# Side-chain swaps in a nanobody against a Mycolicibacterium DUF4440 protein

Target, a DUF4440 domain-containing protein from Mycolicibacterium: MADELFDVLIALEHRGWQSLCDGTGGDFCRDVLAEDVLLELGDGVIMDRVALTQTLGATQARMPPWTGYQIAGAHLLSVGAKAAAVEYIGTGYPGGGDPAFVATVCSVYRRTGRDWKLVLCRHTG

Starting nanobody (VHH): QVQLVESGGGVVQPGRSLRLSCAASGSTRPLVDVGWYRQAPGKQRELVASITILFSFTNYADSVKGRFTISRDNSKNTMYLQMNSLKPEDTAVYYCYADPVSSDDEYSTDVDEYWGQGTQVTVSS

Here is the predicted structure of the unmutated complex.
């Protein structure tokens, strides 16, 4: 049960990171983001659904795709029947000799019907 | 809306360094990226460097790679361009820019760029 929930949520995290590699950020935002989602970046910038969808969708072509990513040390925090979080260390590789992006990530999901939607993602590091 | 003010330009000898600053003020709206363009007399405006708000991906013109470094300090709403090993061909008016996220349309690619008034950099022997 906890392993099944973990597998579902971490698959959504993988999909988000993969979308930075293959340019499918718009599909990810449409399918996975809650209407009230917030992303807090490590420098304190907060992005809502509109900002995320435009950045990862409409204007994603302005960013070079990442060459890869890594998720390490992931674990589930069960909050309740309709809420859970995963925490891990995420690494993104922009390529071209640029430094890797590294952050501790906490992603909180809320279940709506049978779907899990991302409501909060916080990057620290 | 966002207002951008450049500073740090001047006259320097070849091989020296300058640091440009761009301070942002006004209404806070999420940005897609920020950066610098330059324009020499009789030439087209060209991108010098940019940095994305999400994940801080940098992009540099080939002519400045390894010599110039863009950075941000979100706590001061300021970005910087460190220009090392300056050459006479770097002589130009340097403009900072910012591309905000539109609040009206998640899927719009119409982004109203904001531009500073420019700061002169002159590299002469």
């Amino acid at each position: 049960m906890a392993d099944e929930l973990f597998d579902v949520l971490i698959a959504l995290e993988h999909r988000g990171w993969q979308s930075l590699c293959d340019g499918t950020g718009g599909d990810f935002c449409r399918d996975v983001l809650a209407e009230d989602v917030l992303l807090e970046l490590g420098d304190g910038v907060i992005m809502d659904r509109v900002a995320l969808t435009q950045t990862l969708g409409a204007t994603q072509a302005r960013m070079p795709p990442w060459t890869g990513y890594q998720i390490a040390g992931a674990h589930l925090l069960s909050v309740g029947a309709k809420a859970a979080a995963v925490e891990y260390i995420g690494t993104g590789y922009p390529g071209g000799g640029d430094p890797a992006f590294v952050a501790t990530v906490c992603s909180v999901y809320r279940r709506t019907g049978r779907d899990w939607k991302l409501v909060l993602c916080r990057h620290t590091g | 809306q966002v207002q951008l003010v450049e500073s740090g330009g001047g006259v320097v000898q070849p091989g020296r360094s300058l640091r440009l600053s761009c301070a942002a003020s006004g209404s806070t709206r999420p940005l897609v990226d920020v950066g610098w363009y330059r324009q020499a007399p009789g030439k087209q405006r060209e991108l010098v460097a940019s940095i994305t708000i999400l994940f801080s991906f940098t992009n540099y013109a080939d002519s400045v790679k390894g010599r110039f470094t863009i950075s941000r300090d979100n706590s001061k709403n300021t970005m910087y361009l460190q220009m090392n090993s300056l050459k006479p061909e770097d002589t130009a008016v340097y403009y900072c820019y910012a591309d905000p996220v539109s609040s009206d349309d998640e899927y719009s690619t119409d982004v109203d760029e904001y531009w500073g008034q420019g700061t002169q950099v002159t590299v002469s022997s």

The site combines nonpolar patches with exposed charges. In the binder's CDR2 loop, Ile53 rests on target Val45, Leu54 on target Leu41, Met47, Thr55 and Leu56, and Phe55 on target Leu20, Trp66 and Phe101. Binder Asp33 and Asp99 form salt bridges with target Arg62, while framework Arg72 pairs with target Asp43.

All structures and outcomes here are predicted by a model, not measured. Numbering is sequential along each chain and follows no antibody scheme, and residues not marked as the target's belong to the binder. Each trial modifies the reference, the best design so far.

## Trial 1: p.Thr52Tyr + p.Ser102Leu + p.Ser108Val

The combination p.Thr52Tyr + p.Ser102Leu + p.Ser108Val is computed to be unfavorable. Thr52 originally grazes target Met63, and both CDR3 serines graze target Gln54. The variant cannot be placed reliably, perhaps because these margins have little room for the combined bulk.

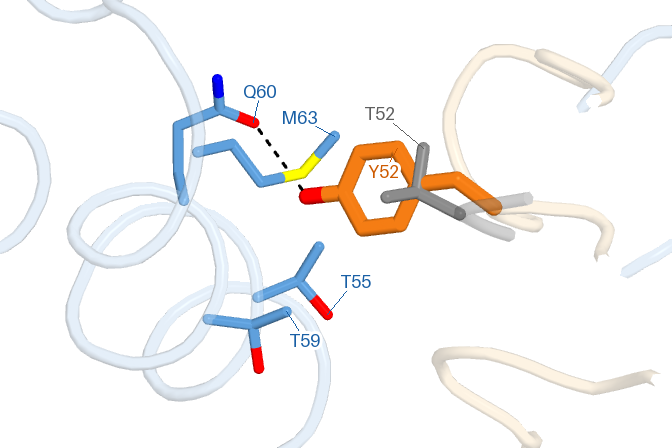
The p.Thr52Tyr swap, with the old side chain in gray, the new in orange, and target Thr55, Thr59, Gln60 and Met63 in blue. The close-ups each come from a single predicted structure, whose polar contacts are dashed; the discussion ignores those that don't recur across predictions.

## Trial 2: p.Asp33Pro

With p.Asp33Pro, predicted affinity falls. Proline removes the CDR1 carboxylate that pairs with target Arg62 and also restricts the backbone. Either effect could explain why the binding geometry becomes uncertain.

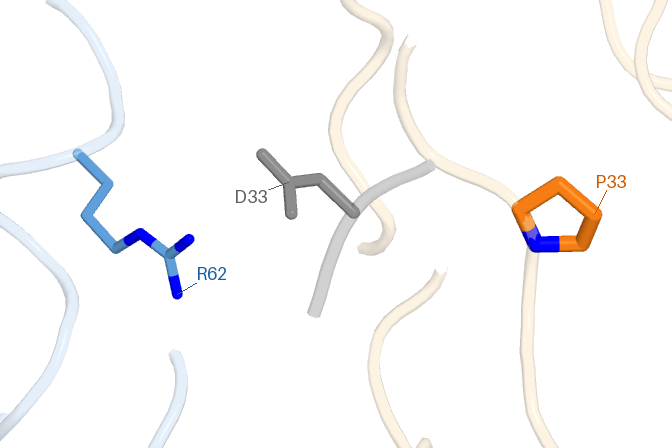
The p.Asp33Pro variant, laid onto the reference pose beside target Arg62.

## Trial 3: p.Leu54Tyr + p.Phe55Ser + p.Asp105Leu

Together, p.Leu54Tyr + p.Phe55Ser + p.Asp105Leu are predicted to weaken binding greatly. Tyrosine enlarges the residue against target Met47 and Leu56, serine removes the ring against target Trp66 and Phe101, and leucine replaces a charge near target Gln54. No dependable pose remains. Disrupted nonpolar packing in CDR2 is a plausible cause, though no swap is isolated.

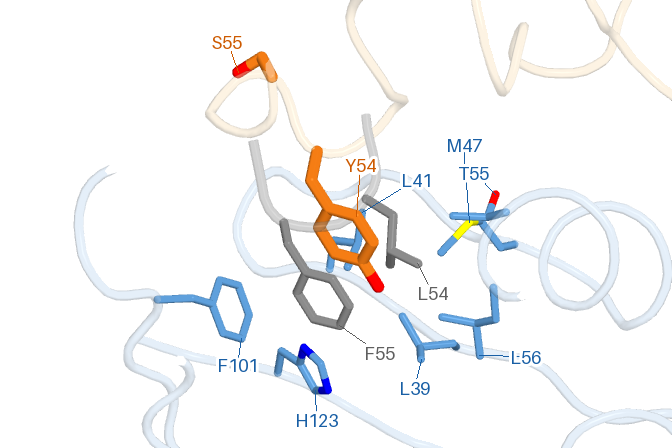
The p.Leu54Tyr + p.Phe55Ser swaps among target Leu41, Met47, Leu56 and Phe101.

## Trial 4: p.Phe57Ile + p.Thr58Lys + p.Thr109Val

Predicted affinity is about level after p.Phe57Ile + p.Thr58Lys + p.Thr109Val, so the reference stands. Ile57 keeps the packing on target Met63 and Trp66 but loses target Pro94. Lys58 only brushes the target around Asp98, and Val109, like the threonine before it, has no steady partner. An aliphatic group seems able to do much of the ring's work.

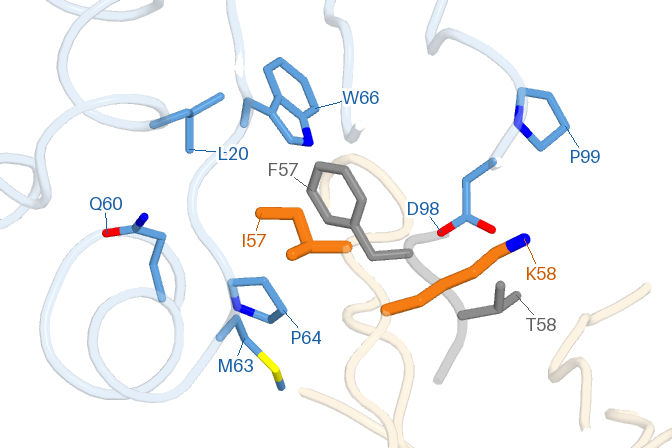
The p.Phe57Ile + p.Thr58Lys swaps near target Met63, Trp66 and Asp98.

## Trial 5: p.Asp99Asn

The swap p.Asp99Asn is computed to be favorable and enters the reference. The salt bridge from this CDR3 position to target Arg62 fades to a slight touch, while Ser103 gains a backbone hydrogen bond with target Gln54. Asp33 already pairs with that arginine, so a second carboxylate may be dispensable, and a neutral amide may let the loop settle differently.

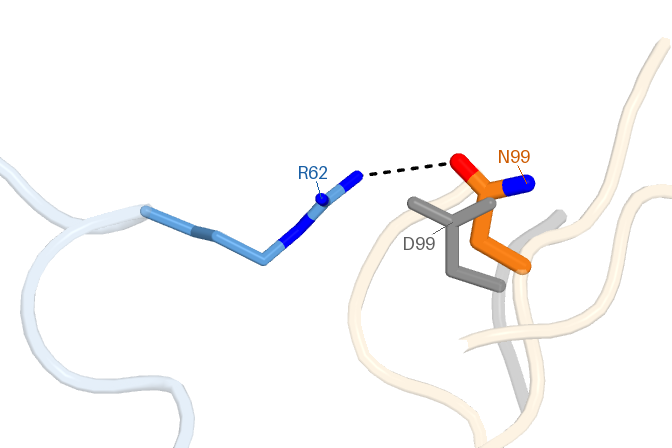
The p.Asp99Asn swap beside target Arg62.

## Trial 6: p.Glu106Thr

By the model, the p.Glu106Thr variant is less likely to bind. In the reference, Glu106 of CDR3 forms a salt bridge with target Arg49 and lies against target Val50 and Thr53. Threonine has neither the charge nor the reach, which may be why no trustworthy pose emerges.

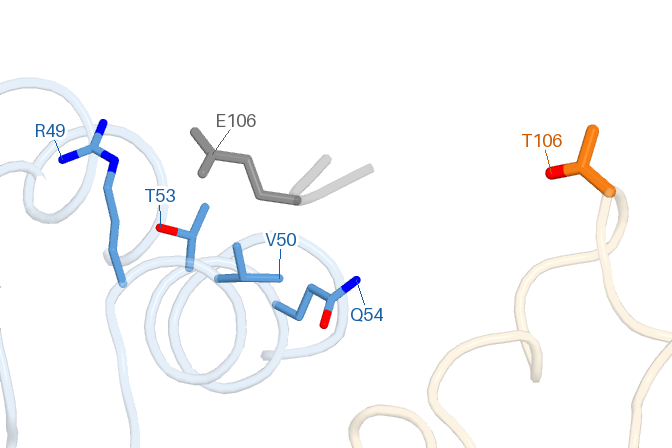
The p.Glu106Thr variant, overlaid on the reference pose with target Arg49, Val50, Thr53 and Gln54.

## Trial 7: p.Thr52Ile

The swap p.Thr52Ile is computed to be roughly neutral and is not kept. Isoleucine turns a glancing contact with target Met63 into real packing, but Phe57 loses its hold on target Met63 and Trp66. With other contacts also shifting, gains and losses appear to cancel.

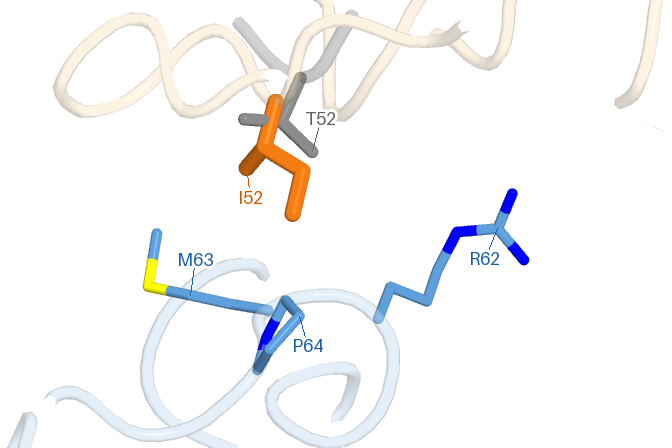
The p.Thr52Ile swap next to target Arg62, Met63 and Pro64.

## Trial 8: p.Pro30Ser + p.Phe55His + p.Tyr107His

Predicted affinity falls sharply with p.Pro30Ser + p.Phe55His + p.Tyr107His. Beforehand, Pro30 rests on target Ala51, Phe55 on target Leu20, Trp66 and Phe101, and Tyr107 on target Thr53; afterward, the binder's placement is unclear. All the replacements are more polar. Histidine keeps a ring at position 55, but burying its nitrogens there is probably costly.

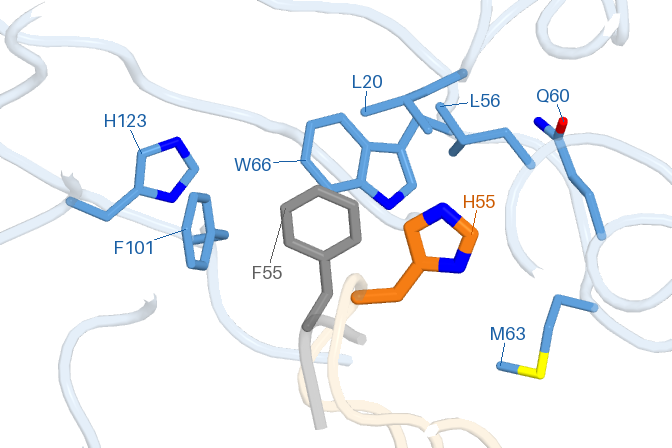
The p.Phe55His swap among target Leu20, Trp66, Phe101 and His123.

## Trial 9: p.Ser108Met

The p.Ser108Met variant is inferior by the score. Serine skims target Gln54, Ala58 and Thr59, whereas methionine skims only the alanine. The longer chain finds no pocket, and losing the Ser103 hydrogen bond to target Gln54 may outweigh contacts gained elsewhere.

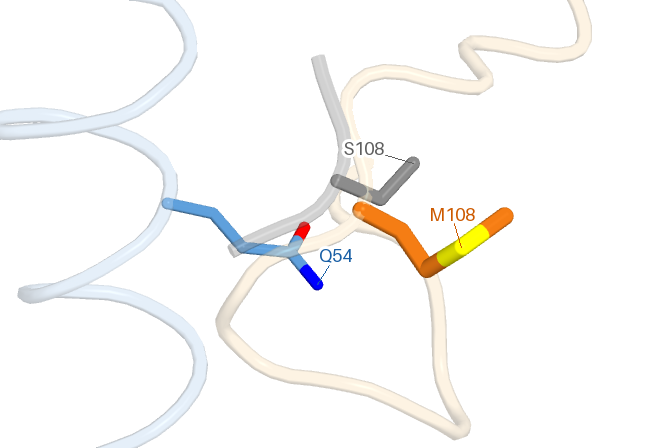
The p.Ser108Met swap near target Gln54.

## Trial 10: p.Phe57Pro + p.Glu106Ala + p.Thr109Val

The set p.Phe57Pro + p.Glu106Ala + p.Thr109Val is predicted to weaken binding. It removes the ring lying on target Met63, Pro64, Trp66 and Pro94, deletes the charge facing target Arg49, and alters the residue against target Ala58. The resulting pose is uncertain. This agrees with a role for Glu106, although the swaps cannot be separated.

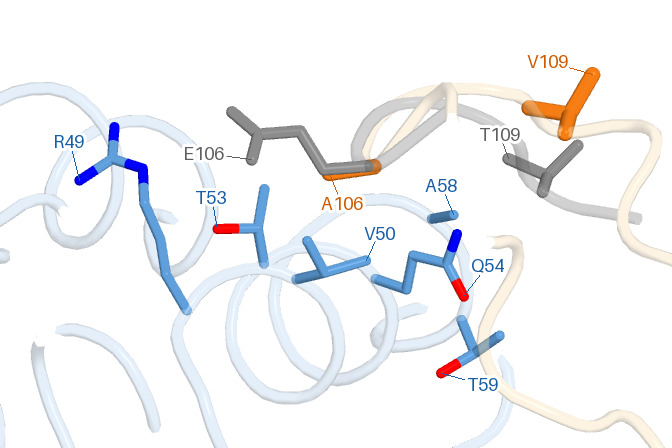
The p.Glu106Ala + p.Thr109Val swaps with target Arg49, Val50, Thr53 and Ala58.

## Trial 11: p.Phe55Leu + p.Thr58Asn + p.Ser103Asp

With p.Phe55Leu + p.Thr58Asn + p.Ser103Asp, binding is less likely, by the model. Leu55 retains target Leu20 and Trp66 but trades target Phe101 for target Met63. Asn58 loses a faint touch on target Asp98, and Asp103 loses the backbone hydrogen bond to target Gln54. Leucine may be nonpolar enough to preserve a pose without fully replacing the ring.

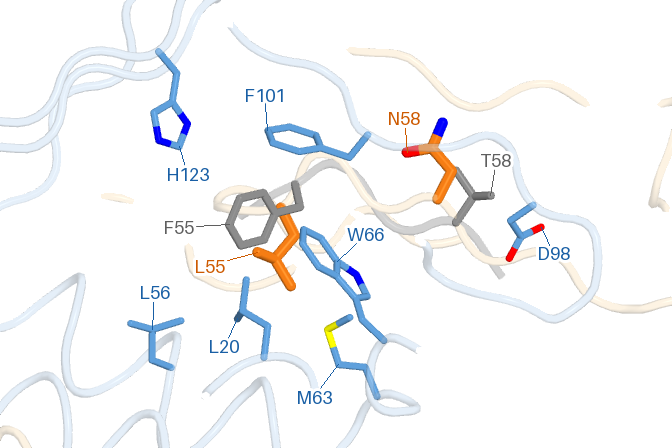
The p.Phe55Leu + p.Thr58Asn swaps with target Leu20, Met63, Trp66, Asp98 and Phe101.

## Trial 12: p.Phe55Ala + p.Asp105Pro + p.Tyr107Trp

The combination p.Phe55Ala + p.Asp105Pro + p.Tyr107Trp is computed to be highly unfavorable, and it yields no credible pose. Alanine probably leaves the patch at target Leu20, Trp66 and Phe101 unfilled. Proline may also distort the backbone where Asp105 hydrogen-bonds to target Gln54, and tryptophan may crowd target Thr53.

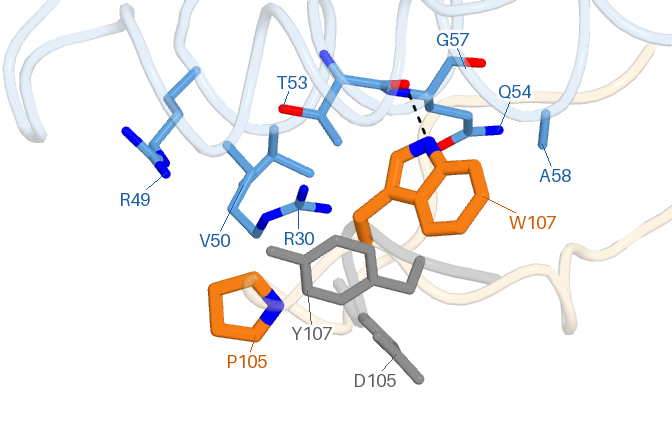
The p.Asp105Pro + p.Tyr107Trp swaps beside target Arg30, Thr53 and Gln54.

## Trial 13: p.Asp33Pro + p.Ile53Lys + p.Ser103Asn

By the score, p.Asp33Pro + p.Ile53Lys + p.Ser103Asn is far inferior. The partner of target Arg62 disappears, a charge replaces the nonpolar group on target Val45, and a residue hydrogen-bonded to target Gln54 grows. No reliable pose results. The drop exceeds that for p.Asp33Pro alone on the earlier reference, suggesting that the other swaps add to the cost.

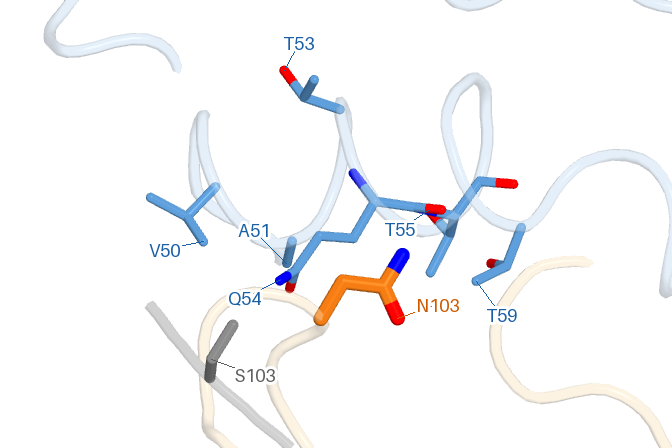
The p.Ser103Asn swap, with the variant laid onto the reference pose, near target Val50, Ala51 and Gln54.

## Trial 14: p.Thr58Tyr

The swap p.Thr58Tyr lowers predicted affinity. Old and new side chains alike only graze target Asp98, so the local contacts do not explain the result. The cost may be indirect: despite gains elsewhere, Ile53, Ser103 and Thr109 lose their contacts with target Val45, Gln54 and Ala58, respectively.

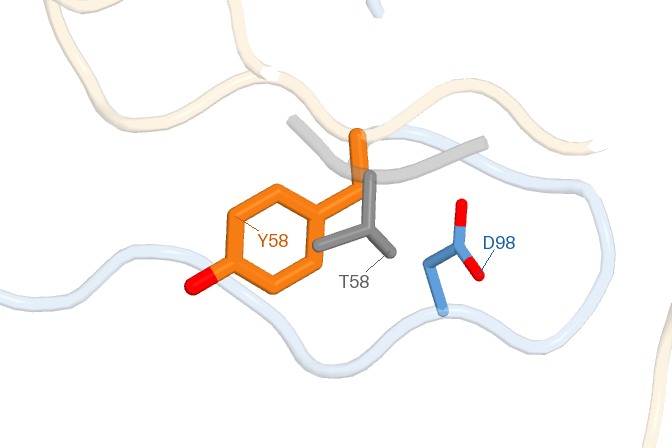
The p.Thr58Tyr swap beside target Asp98.

## Trial 15: p.Leu31Val + p.Tyr107Phe + p.Thr109Val

The set p.Leu31Val + p.Tyr107Phe + p.Thr109Val is predicted to strengthen binding greatly, and the variant becomes the reference. Where Thr109 meets only target Ala58, Val109 covers target Gly57, Ala58 and Ala61, a helix face whose small residues suit a methyl in place of a hydroxyl. Phe107 sits more lightly on target Thr53 than tyrosine does, Val31 still just brushes target Thr55, and neighboring Val32 gains packing on target Ala58 and Thr59.

Val109 cannot take sole credit, since it also appears in trials 4 and 10, with different companions and no predicted gain.

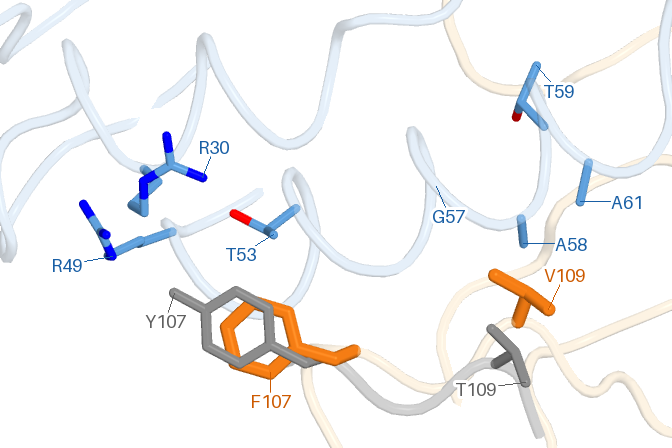
The p.Tyr107Phe + p.Thr109Val swaps along target Thr53, Gly57, Ala58 and Ala61.

## Trial 16: p.Phe57Ile + p.Pro100Ile + p.Ser103Thr

Predicted affinity rises with p.Phe57Ile + p.Pro100Ile + p.Ser103Thr, and all three swaps are kept. Position 57 moves from target Thr59, Met63, Pro65 and Trp66 to target Pro94 and Asp98, while Ser56 gains a hydrogen bond to target Asp43. Thr103 preserves the backbone bond to target Gln54. Position 100 has no steady contact before or after, so any effect there probably comes through loop shape.

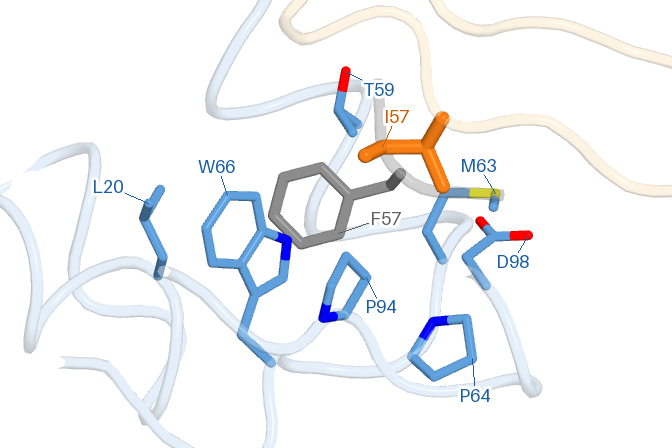
The p.Phe57Ile swap with target Met63, Trp66, Pro94 and Asp98.

## The resulting design

The best design overall carries p.Leu31Val + p.Phe57Ile + p.Asp99Asn + p.Pro100Ile + p.Ser103Thr + p.Tyr107Phe + p.Thr109Val. It is far superior to the start by the score, and its interface is predicted with confidence.

Final sequence: QVQLVESGGGVVQPGRSLRLSCAASGSTRPVVDVGWYRQAPGKQRELVASITILFSITNYADSVKGRFTISRDNSKNTMYLQMNSLKPEDTAVYYCYANIVSTDDEFSVDVDEYWGQGTQVTVSS

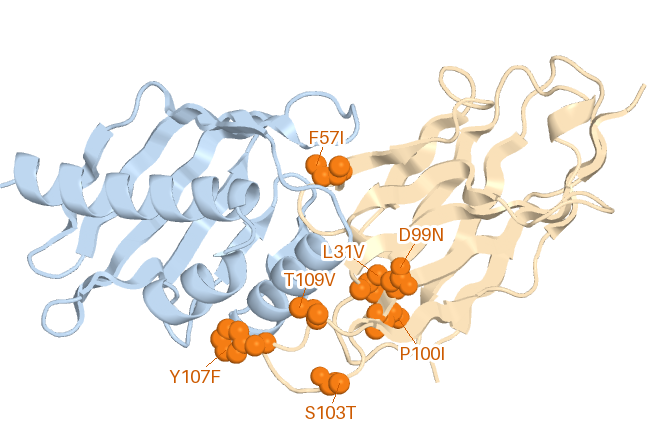
The final complex, with the target in pale blue, the binder in pale orange, and side chains that differ from the start as orange spheres.

## What this target wants from a binder

The predictions favor a nonpolar CDR2 core: Ile53 on target Val45, Leu54 on target Met47 and Leu56, and Phe55 among target Leu20, Leu41, Trp66, Phe101 and His123. Position 57 accepts phenylalanine or isoleucine, and target Asp43 takes polar partners, Ser56 and Arg72.

Along the target helix, they favor a long acidic side chain at 106 for target Arg49, backbone hydrogen bonds from 103 and 105 to target Gln54, and compact nonpolar groups at 32 and 109 around target Ala58. Val109 is favored in company with Val31 and Phe107, and neutral asparagine is preferred to aspartate at 99.

The predictions disfavor proline at 33, a short uncharged residue at 106, tyrosine at 58 and methionine at 108. Small or polar residues at 55 are also best avoided: although tried only alongside other swaps, each comes with a large fall in predicted affinity.